The target is flavin reductase from Pseudomonadota.

Target sequence: MSHRVAVELSKAYRLLNHGPTVLVSSAYDGAVNVMAAAWSMPLDFSPPKVAVVIDRNTWTRRLVEGSGEFALNVPSRELAQQTLAVGSRSGREVNKFDEYGITAFSAEKIGAPLINGCLGWLECRVIPEPHIQERYDLFLAEVIAAWADPAAFVEGHWSFDEGSPRSIHYIAGGNFFETGEAFDVKK

Starting minibinder sequence: MKKKYTKEDLEKIAQALREIAKTADEKQAFYLNAFAKRLLRLDPEGEDFEERFKHIMYQAEELLAYMQ

Structure prediction before any mutation:
């Protein structure tokens, strides 16, 4: 059971603001899938919106299109291997949860599952933009619930101090970096 | 949402979407049939009905406009 607290929606954008790799989880018509995405970003903060590229050839794409919902899950460093693995295989050909030992739990507001081992979770509802979806594989969505691991996200901010769990950021070719320590710039 | 919807209302809307799907291309038909399926699974008395219904209809309206 993941230990998490609700994030105020006006602060949900902060979960993605630093550019982490995410896991996109989805469910439709009895099927469930997870994929990795390096191309996601906050889009707006009140109400919170996100953008994510979901390649037209993925199983996740079909599940998101059918359900109109998905979750963005911010994996910890400990999930780096699984994150790479799910980005390499189609969910049609293999059950990624069983194959890679990924466990999940129920979301509050959407049918897509939330992924254990993450530091942040965004429950998203698609904002329909068919032209952009068809031309760019780009999905815009409103965040309707947000959660974070209080060991890493404290008082509305990622702490990323000594000993805090770290998110991962994809470079290329199977390479990631994890966040460095956060620091304050004097105002 | 200002109108209260019944199961019969949802069935009528879902059927209208399914009729349009019959002459749509495969991808658009998938979406329209998925929207219809989601409408039919809604509980009109559910706590989150209005939010879910508005979302499905928003997706449907935007898709239909795109198809023109």
């Amino acid at each position: 059971m993941s230990h998490r607290v609700a994030v105020e929606l006006s602060k949900a954008y902060r979960l993605l603001n630093h550019g982490p790799t995410v896991l996109v989880s989805s469910a439709y018509d009895g099927a469930v899938n997870v994929m990795a995405a390096a191309w996601s970003m906050p889009l707006d903060f009140s109400p919170p919106k996100v953008a994510v590229v979901i390649d037209r050839n993925t199983w996740t794409r079909r599940l998101v299109e059918g359900s109109g919902e998905f979750a963005l899950n911010v994996p910890s460093r400990e999930l780096a291997q699984q994150t790479l693995a799910v980005g390499s295989r189609s969910g049609r050909e293999v059950n990624k949860f069983d194959e890679y030992g990924i466990t999940a739990f129920s979301a509050e507001k959407i049918g897509a599952p939330l992924i254990n081992g993450c530091l942040g979770w965004l429950e998203c509802r698609v904002i329909p933009e068919p032209h952009i979806q068809e031309r760019y594989d780009l999905f815009l969505a409103e965040v309707i619930a947000a959660w974070a691991d209080p060991a890493a996200f404290v008082e509305g901010h990622w702490s990323f101090d000594e000993g805090s769990p770290r998110s991962i950021h994809y470079i290329a070719g199977g390479n990631f970096f994890e966040t460095g320590e956060a620091f304050d710039v004097k105002k | 949402m200002k109108k209260k919807y019944t199961k019969e209302d949802l069935e009528k809307i879902a059927q209208a979407l399914r009729e349009i799907a019959k002459t749509a291309d495969e991808k658009q038909a998938f979406y329209l049939n998925a929207f219809a399926k989601r409408l039919l699974r809604l509980d009109p008395e559910g706590e989150d009905f209005e939010e879910r219904f508005k979302h499905i209809m928003y997706q449907a309206e935007e898709l239909l406009a795109y198809m023109q």

None of these binders has been made or assayed, and all structures and binding effects are computed predictions.

The first candidate carries Lys37Val in helix 2 of the starting binder, the initial template, where Lys37 forms a salt bridge with target Asp29. Predicted affinity falls sharply. The candidate cannot be placed reliably on the target, plausibly because a short, uncharged valine cannot pair with the aspartate.

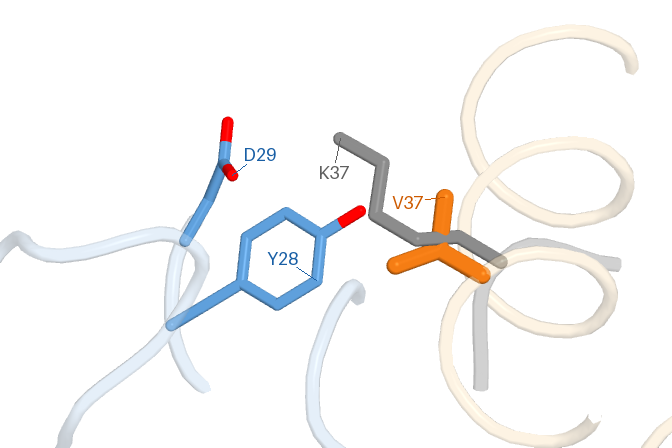
Lys37Val near target Tyr28 and Asp29, with the old side chain in gray, the new one in orange and target residues in blue. In every panel, a dashed line is a polar contact in that particular model; the text goes by what most predictions agree on, which may be fewer bonds.

Arg41Gln+His55Asn alters both contacting helices. Arg41 also pairs with target Asp29, while His55, in helix 3, rests against target Gly68 and Arg125 and hydrogen-bonds to the Val126 backbone. Predicted binding is much weaker, and no dependable binding mode emerges. Loss of the charge, the ring or both could be responsible.

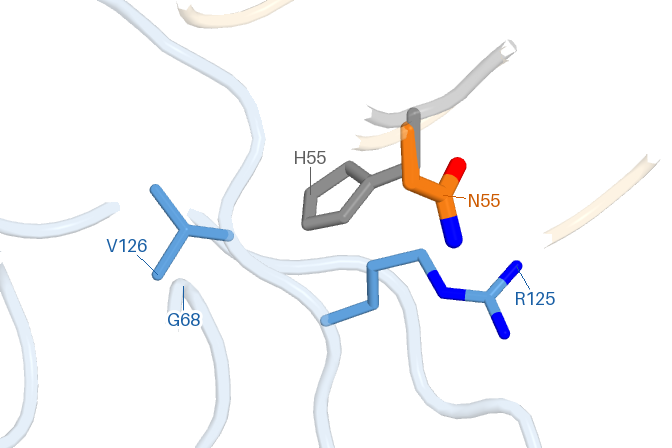
His55Asn, overlaid on the template's pose, with target Gly68, Arg125 and Val126.

Leu63Phe enlarges a helix 3 residue that only grazes target Pro130. The substitution is predicted to weaken binding. Phenylalanine makes no better contact, and although binder Gln59 gains a hydrogen bond to the target's Val126 backbone, binder Arg52, His55 and Glu62 lose their respective contacts with target Glu69, Gly68 and Pro130. The bulkier ring may shift how the helix sits.

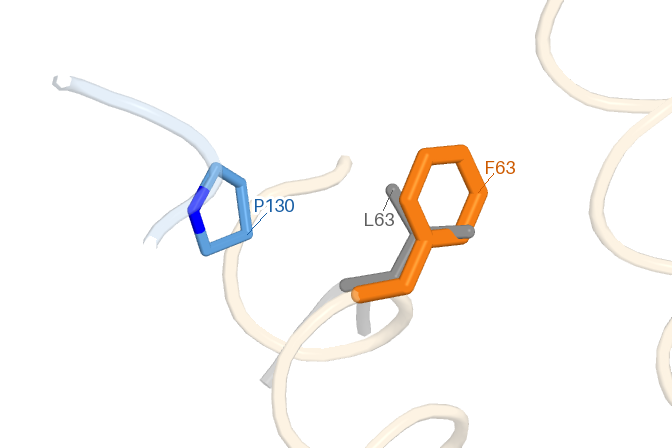
Leu63Phe beside target Pro130.

In helix 3, Tyr58Glu replaces a ring that lies against target Pro128. Predicted affinity falls. The glutamate hardly reaches the proline, and a carboxylate may be a poor neighbor for this nonpolar surface.

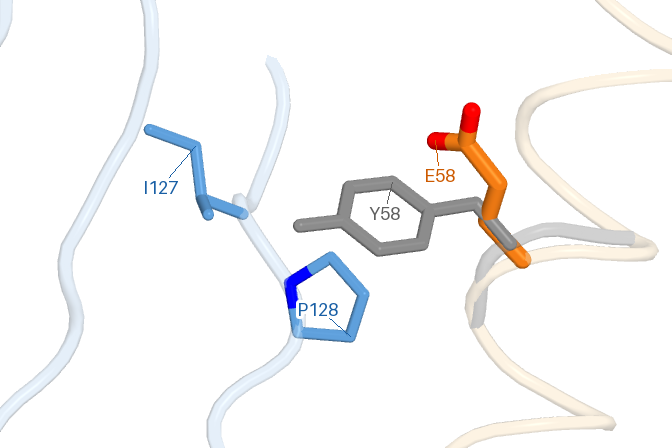
Tyr58Glu with target Ile127 and Pro128.

The next candidate is Lys27Arg+Glu62Ala. Lys27, in helix 2, forms a salt bridge with target Glu134 near the like charges of Arg56 and Arg61, and Glu62, in helix 3, contacts target Pro128 and Pro130. Predicted affinity rises, and this candidate becomes the template. Arg27 bridges to target Glu65 as well as Glu134, while Ala62 keeps the proline contacts without a charge. The broad guanidinium group, the less polar alanine or both may account for the gain.

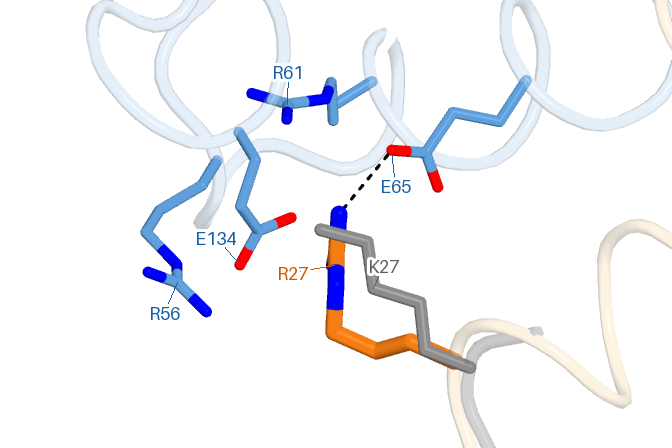
Lys27Arg among target Arg56, Arg61, Glu65 and Glu134.

Phe30Met+Lys37Glu changes the helix 2 lysine paired with target Asp29 and a ring seated against target Tyr28, Arg62, Glu65 and Gly66. The pair is predicted to weaken binding greatly. Met30 retains only the Arg62 contact, and Glu37 hydrogen-bonds to Tyr28 but brings a negative charge close to Asp29. Poorer packing and repulsion may both contribute.

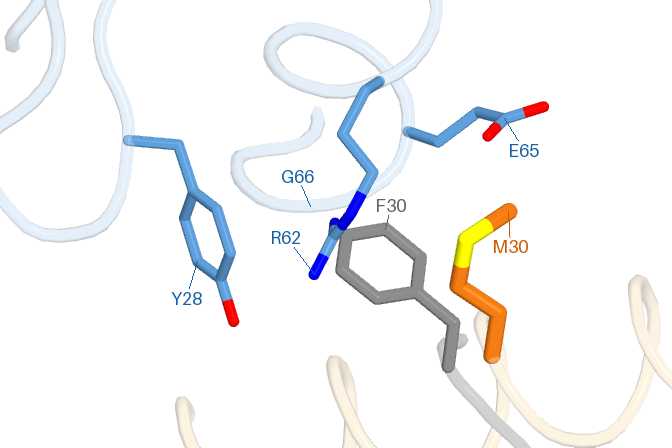
Phe30Met with target Tyr28, Arg62, Glu65 and Gly66.

Arg27Ile+Phe30Lys replaces the arginine that bridges to target Glu65 and Glu134, together with the same helix 2 ring. Predicted affinity falls steeply, leaving the binder's placement uncertain. Isoleucine cannot form salt bridges, and lysine would put a positive charge near target Arg62, so either could be at fault.

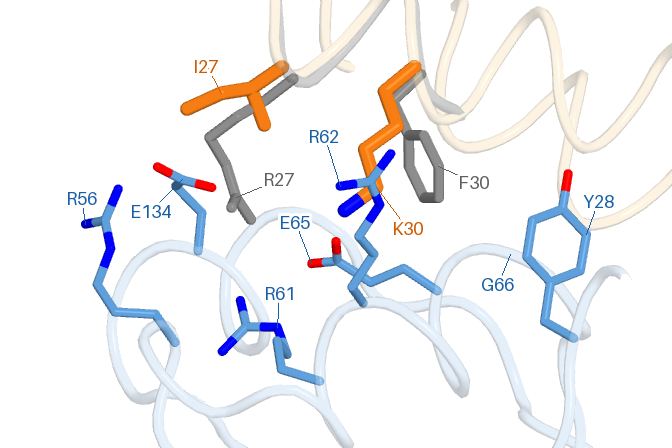
Arg27Ile+Phe30Lys, overlaid on the template's pose, with target residues including Tyr28, Arg62, Glu65 and Glu134.

In Lys37Glu+Leu63Ala, the original residues pair with target Asp29 and brush target Pro130, respectively. Predicted binding is far weaker. Glu37 again hydrogen-bonds to target Tyr28 while facing Asp29, and Ala63 makes no lasting contact. The charge reversal is a likely cause, though the smaller residue at 63 may also matter.

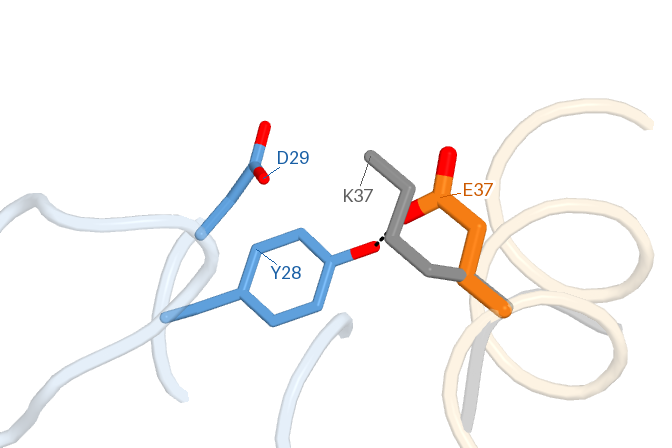
Lys37Glu beside target Tyr28 and Asp29.

Arg38Gln+Arg41Asn neutralizes neighboring arginines on helix 2. Arg38 lies against target Ser67 and hydrogen-bonds to its backbone, and Arg41 pairs with target Asp29. Predicted affinity falls. Gln38 still touches Ser67 and bonds to the target's Gly66 backbone, whereas Asn41 loses steady contact. The missing salt bridge is a plausible explanation, but the substitutions are not separated.

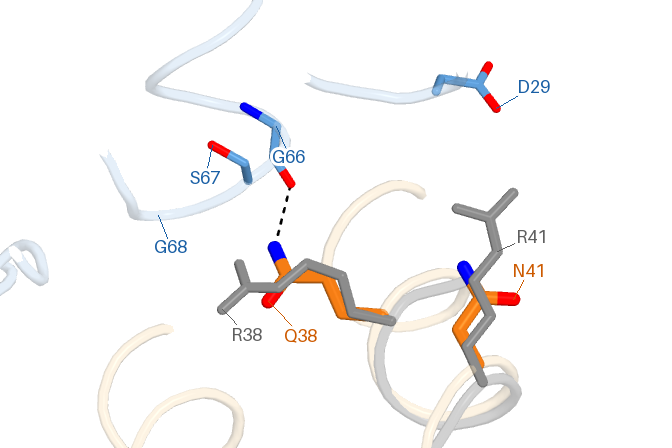
Arg38Gln+Arg41Asn with target Asp29, Gly66, Ser67 and Gly68.

On helix 3, Glu51Arg+Gln59Asn changes the salt-bridge partner of target Arg125 and a residue resting on target Pro128. Predicted binding is much weaker, with no trustworthy arrangement of the complex. Arg51 may repel Arg125, and the shorter Asn59 may fall short of the proline.

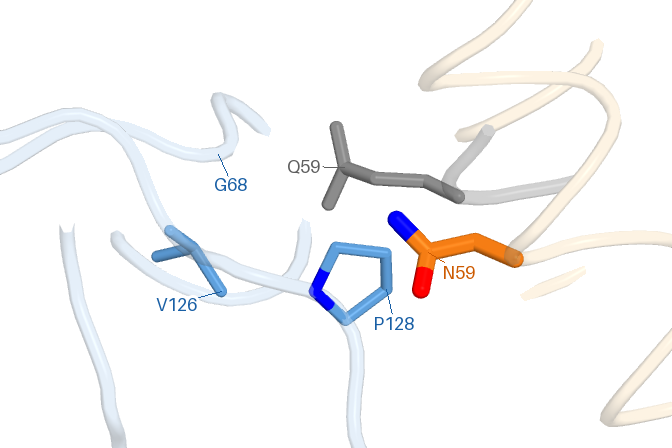
Gln59Asn with target Gly68, Val126 and Pro128.

Tyr31Met replaces a helix 2 residue that leans on target Glu65 and hydrogen-bonds to both Glu65 and Gln133. The substitution is predicted to strengthen binding and joins the template. Methionine keeps the packing against Glu65 and gives up the hydrogen bonds. The contacts do not explain the gain, although a flexible side chain may fit here more easily than a rigid ring.

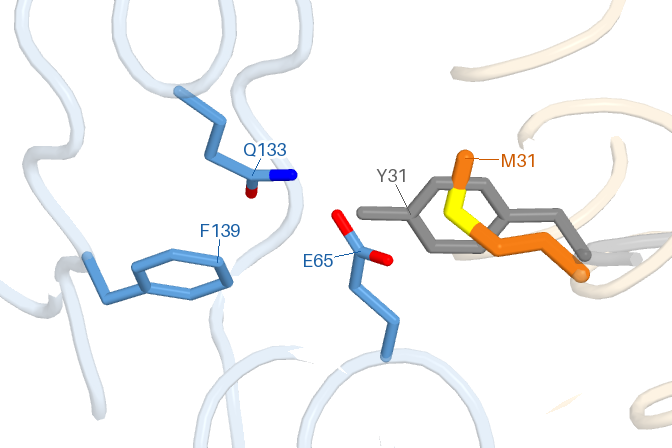
Tyr31Met with target Glu65, Gln133 and Phe139.

Met31Tyr+Tyr66Arg restores the tyrosine beside target Glu65 and replaces a helix 3 ring that covers target Pro130, His131 and Glu134. Predicted affinity falls sharply, and the binding mode becomes unclear. The previous template also has Tyr31, differs from this candidate only at position 66 and fares much better. Arginine therefore appears to be a poor replacement for the flat ring of Tyr66.

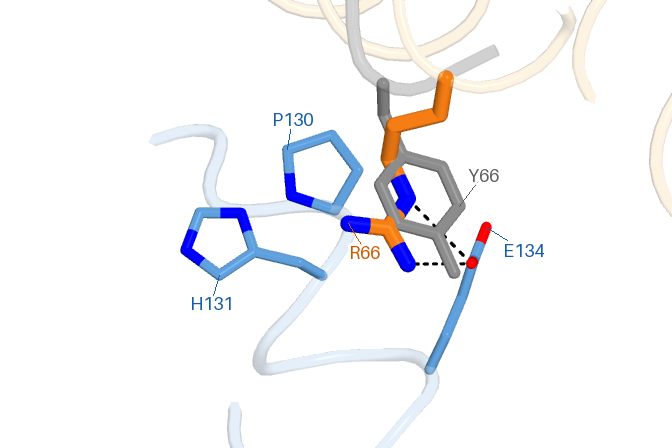
Tyr66Arg with target Pro130, His131 and Glu134.

Tyr58Ser revisits the ring lying on target Pro128. Predicted binding is essentially unchanged, and the template keeps Tyr58. Serine makes only marginal contact, as glutamate did, so the ring seems dispensable here. The earlier loss with glutamate may instead reflect its charge, especially as that template still had binder Glu62 one helical turn away.

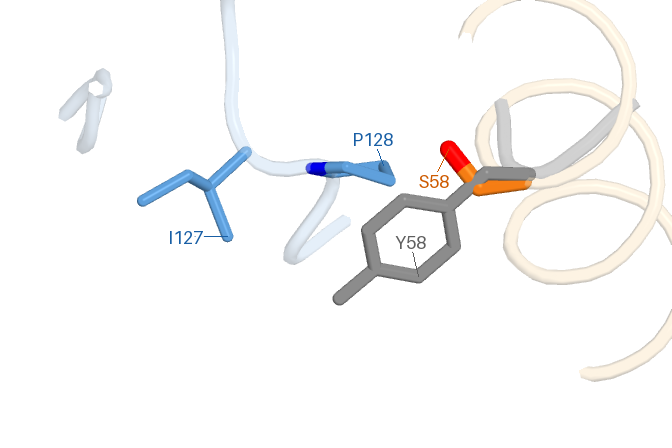
Tyr58Ser with target Ile127 and Pro128.

Phe30Thr changes only the ring seated against target Tyr28, Arg62, Glu65 and Gly66. Predicted binding is far weaker. Threonine holds no stable contact, and the salt bridge from binder Glu26 to target Arg62 also disappears. A large aromatic surface probably anchors this part of helix 2, consistent with the methionine and lysine candidates.

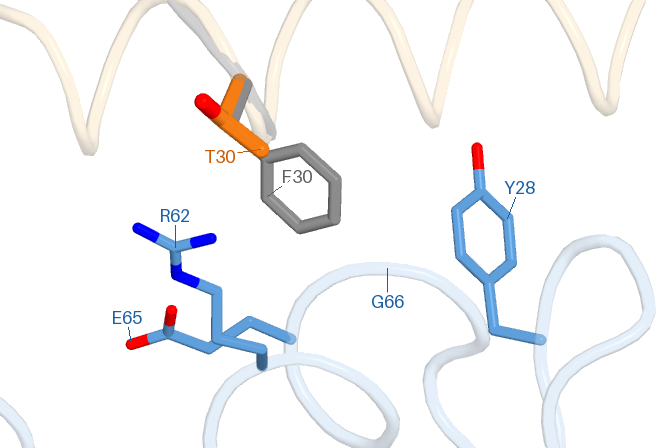
Phe30Thr with target Tyr28, Arg62, Glu65 and Gly66.

Arg27Ile+Lys37Glu replaces residues that, in the current template, form salt bridges with target Glu65 and Asp29, respectively. Predicted affinity falls. Ile27 only skims Glu65 and Glu37 has no persistent contact, while binder Tyr66 gains a hydrogen bond to target Glu134. The lost charge pairs are the likely cost. The contacts leave it unclear why the decline is milder than for earlier candidates bearing either substitution, though the template and accompanying substitutions differ.

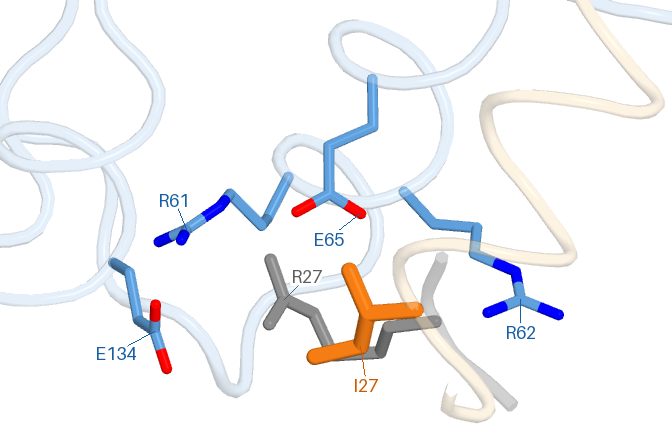
Arg27Ile with target Arg61, Arg62, Glu65 and Glu134.

Glu51Gln removes the charge from the helix 3 residue paired with target Arg125. Predicted affinity holds about steady, and the template retains Glu51. Glutamine loses the salt bridge and makes only slight contact, so this pairing appears to add little. The earlier loss with Glu51Arg+Gln59Asn thus more likely reflects repulsion or the change at 59.

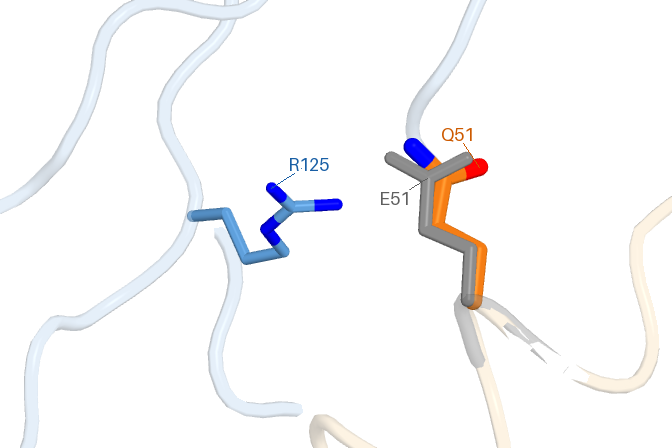
Glu51Gln beside target Arg125.

Glu26Gln+Leu63Gly alters the helix 2 partner of target Arg62 and the leucine at the edge of target Pro130. The combination is predicted to weaken binding greatly. Gln26 has no stable contact, and Gly63 remains only loosely in touch with the proline. The lost salt bridge may be responsible, as may glycine's tendency to destabilize a helix.

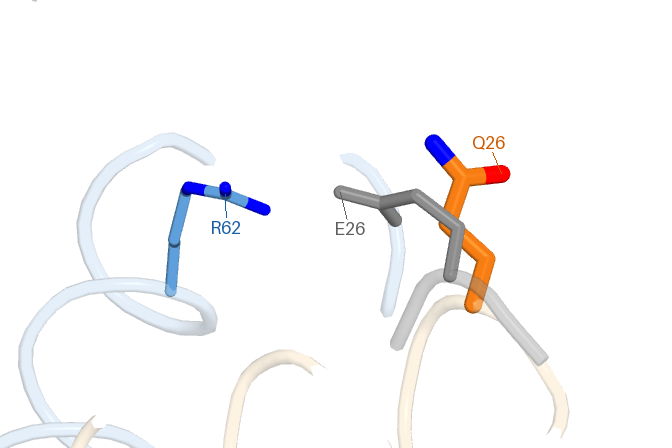
Glu26Gln beside target Arg62.

The best design overall carries Lys27Arg+Tyr31Met+Glu62Ala. Its predicted binding is much stronger than that of the starting binder, and its interface is modelled with confidence.

Final sequence: MKKKYTKEDLEKIAQALREIAKTADERQAFMLNAFAKRLLRLDPEGEDFEERFKHIMYQAEALLAYMQ

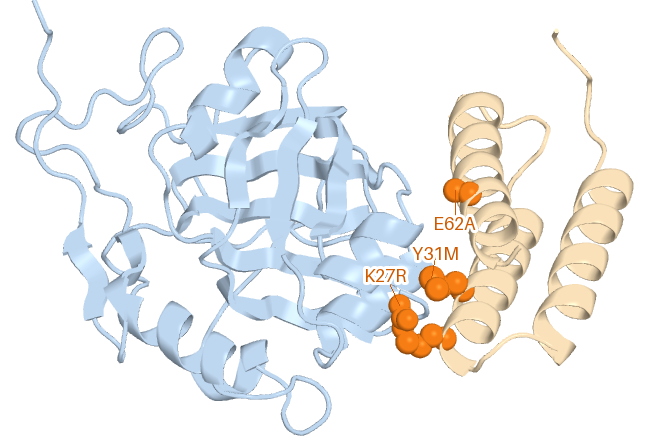
The whole final complex, with the target in pale blue, the binder in pale orange and side chains that differ from the start as orange spheres.

For this target, the predictions favor an aromatic residue at binder position 30, against target Tyr28, Arg62, Glu65 and Gly66, and a positive charge at 37, facing target Asp29. Single substitutions support both preferences. They also favor tyrosine over arginine at 66, on target Pro130 and His131, and flexible methionine over tyrosine at 31. Arginine at 27, near target Glu65, and alanine at 62, on the target's prolines, are favored as a pair. Binder Glu26, Arg38, Arg41, His55 and Gln59 are worth retaining, although each is changed only in combination.

Binder positions 51 and 58 are more tolerant, accepting glutamine and serine, respectively, with little predicted effect. The predictions argue against a small residue at 30, valine or glutamate at 37, glutamate at 58 and extra bulk at 63, and less certainly against arginine at 51 or glycine at 63.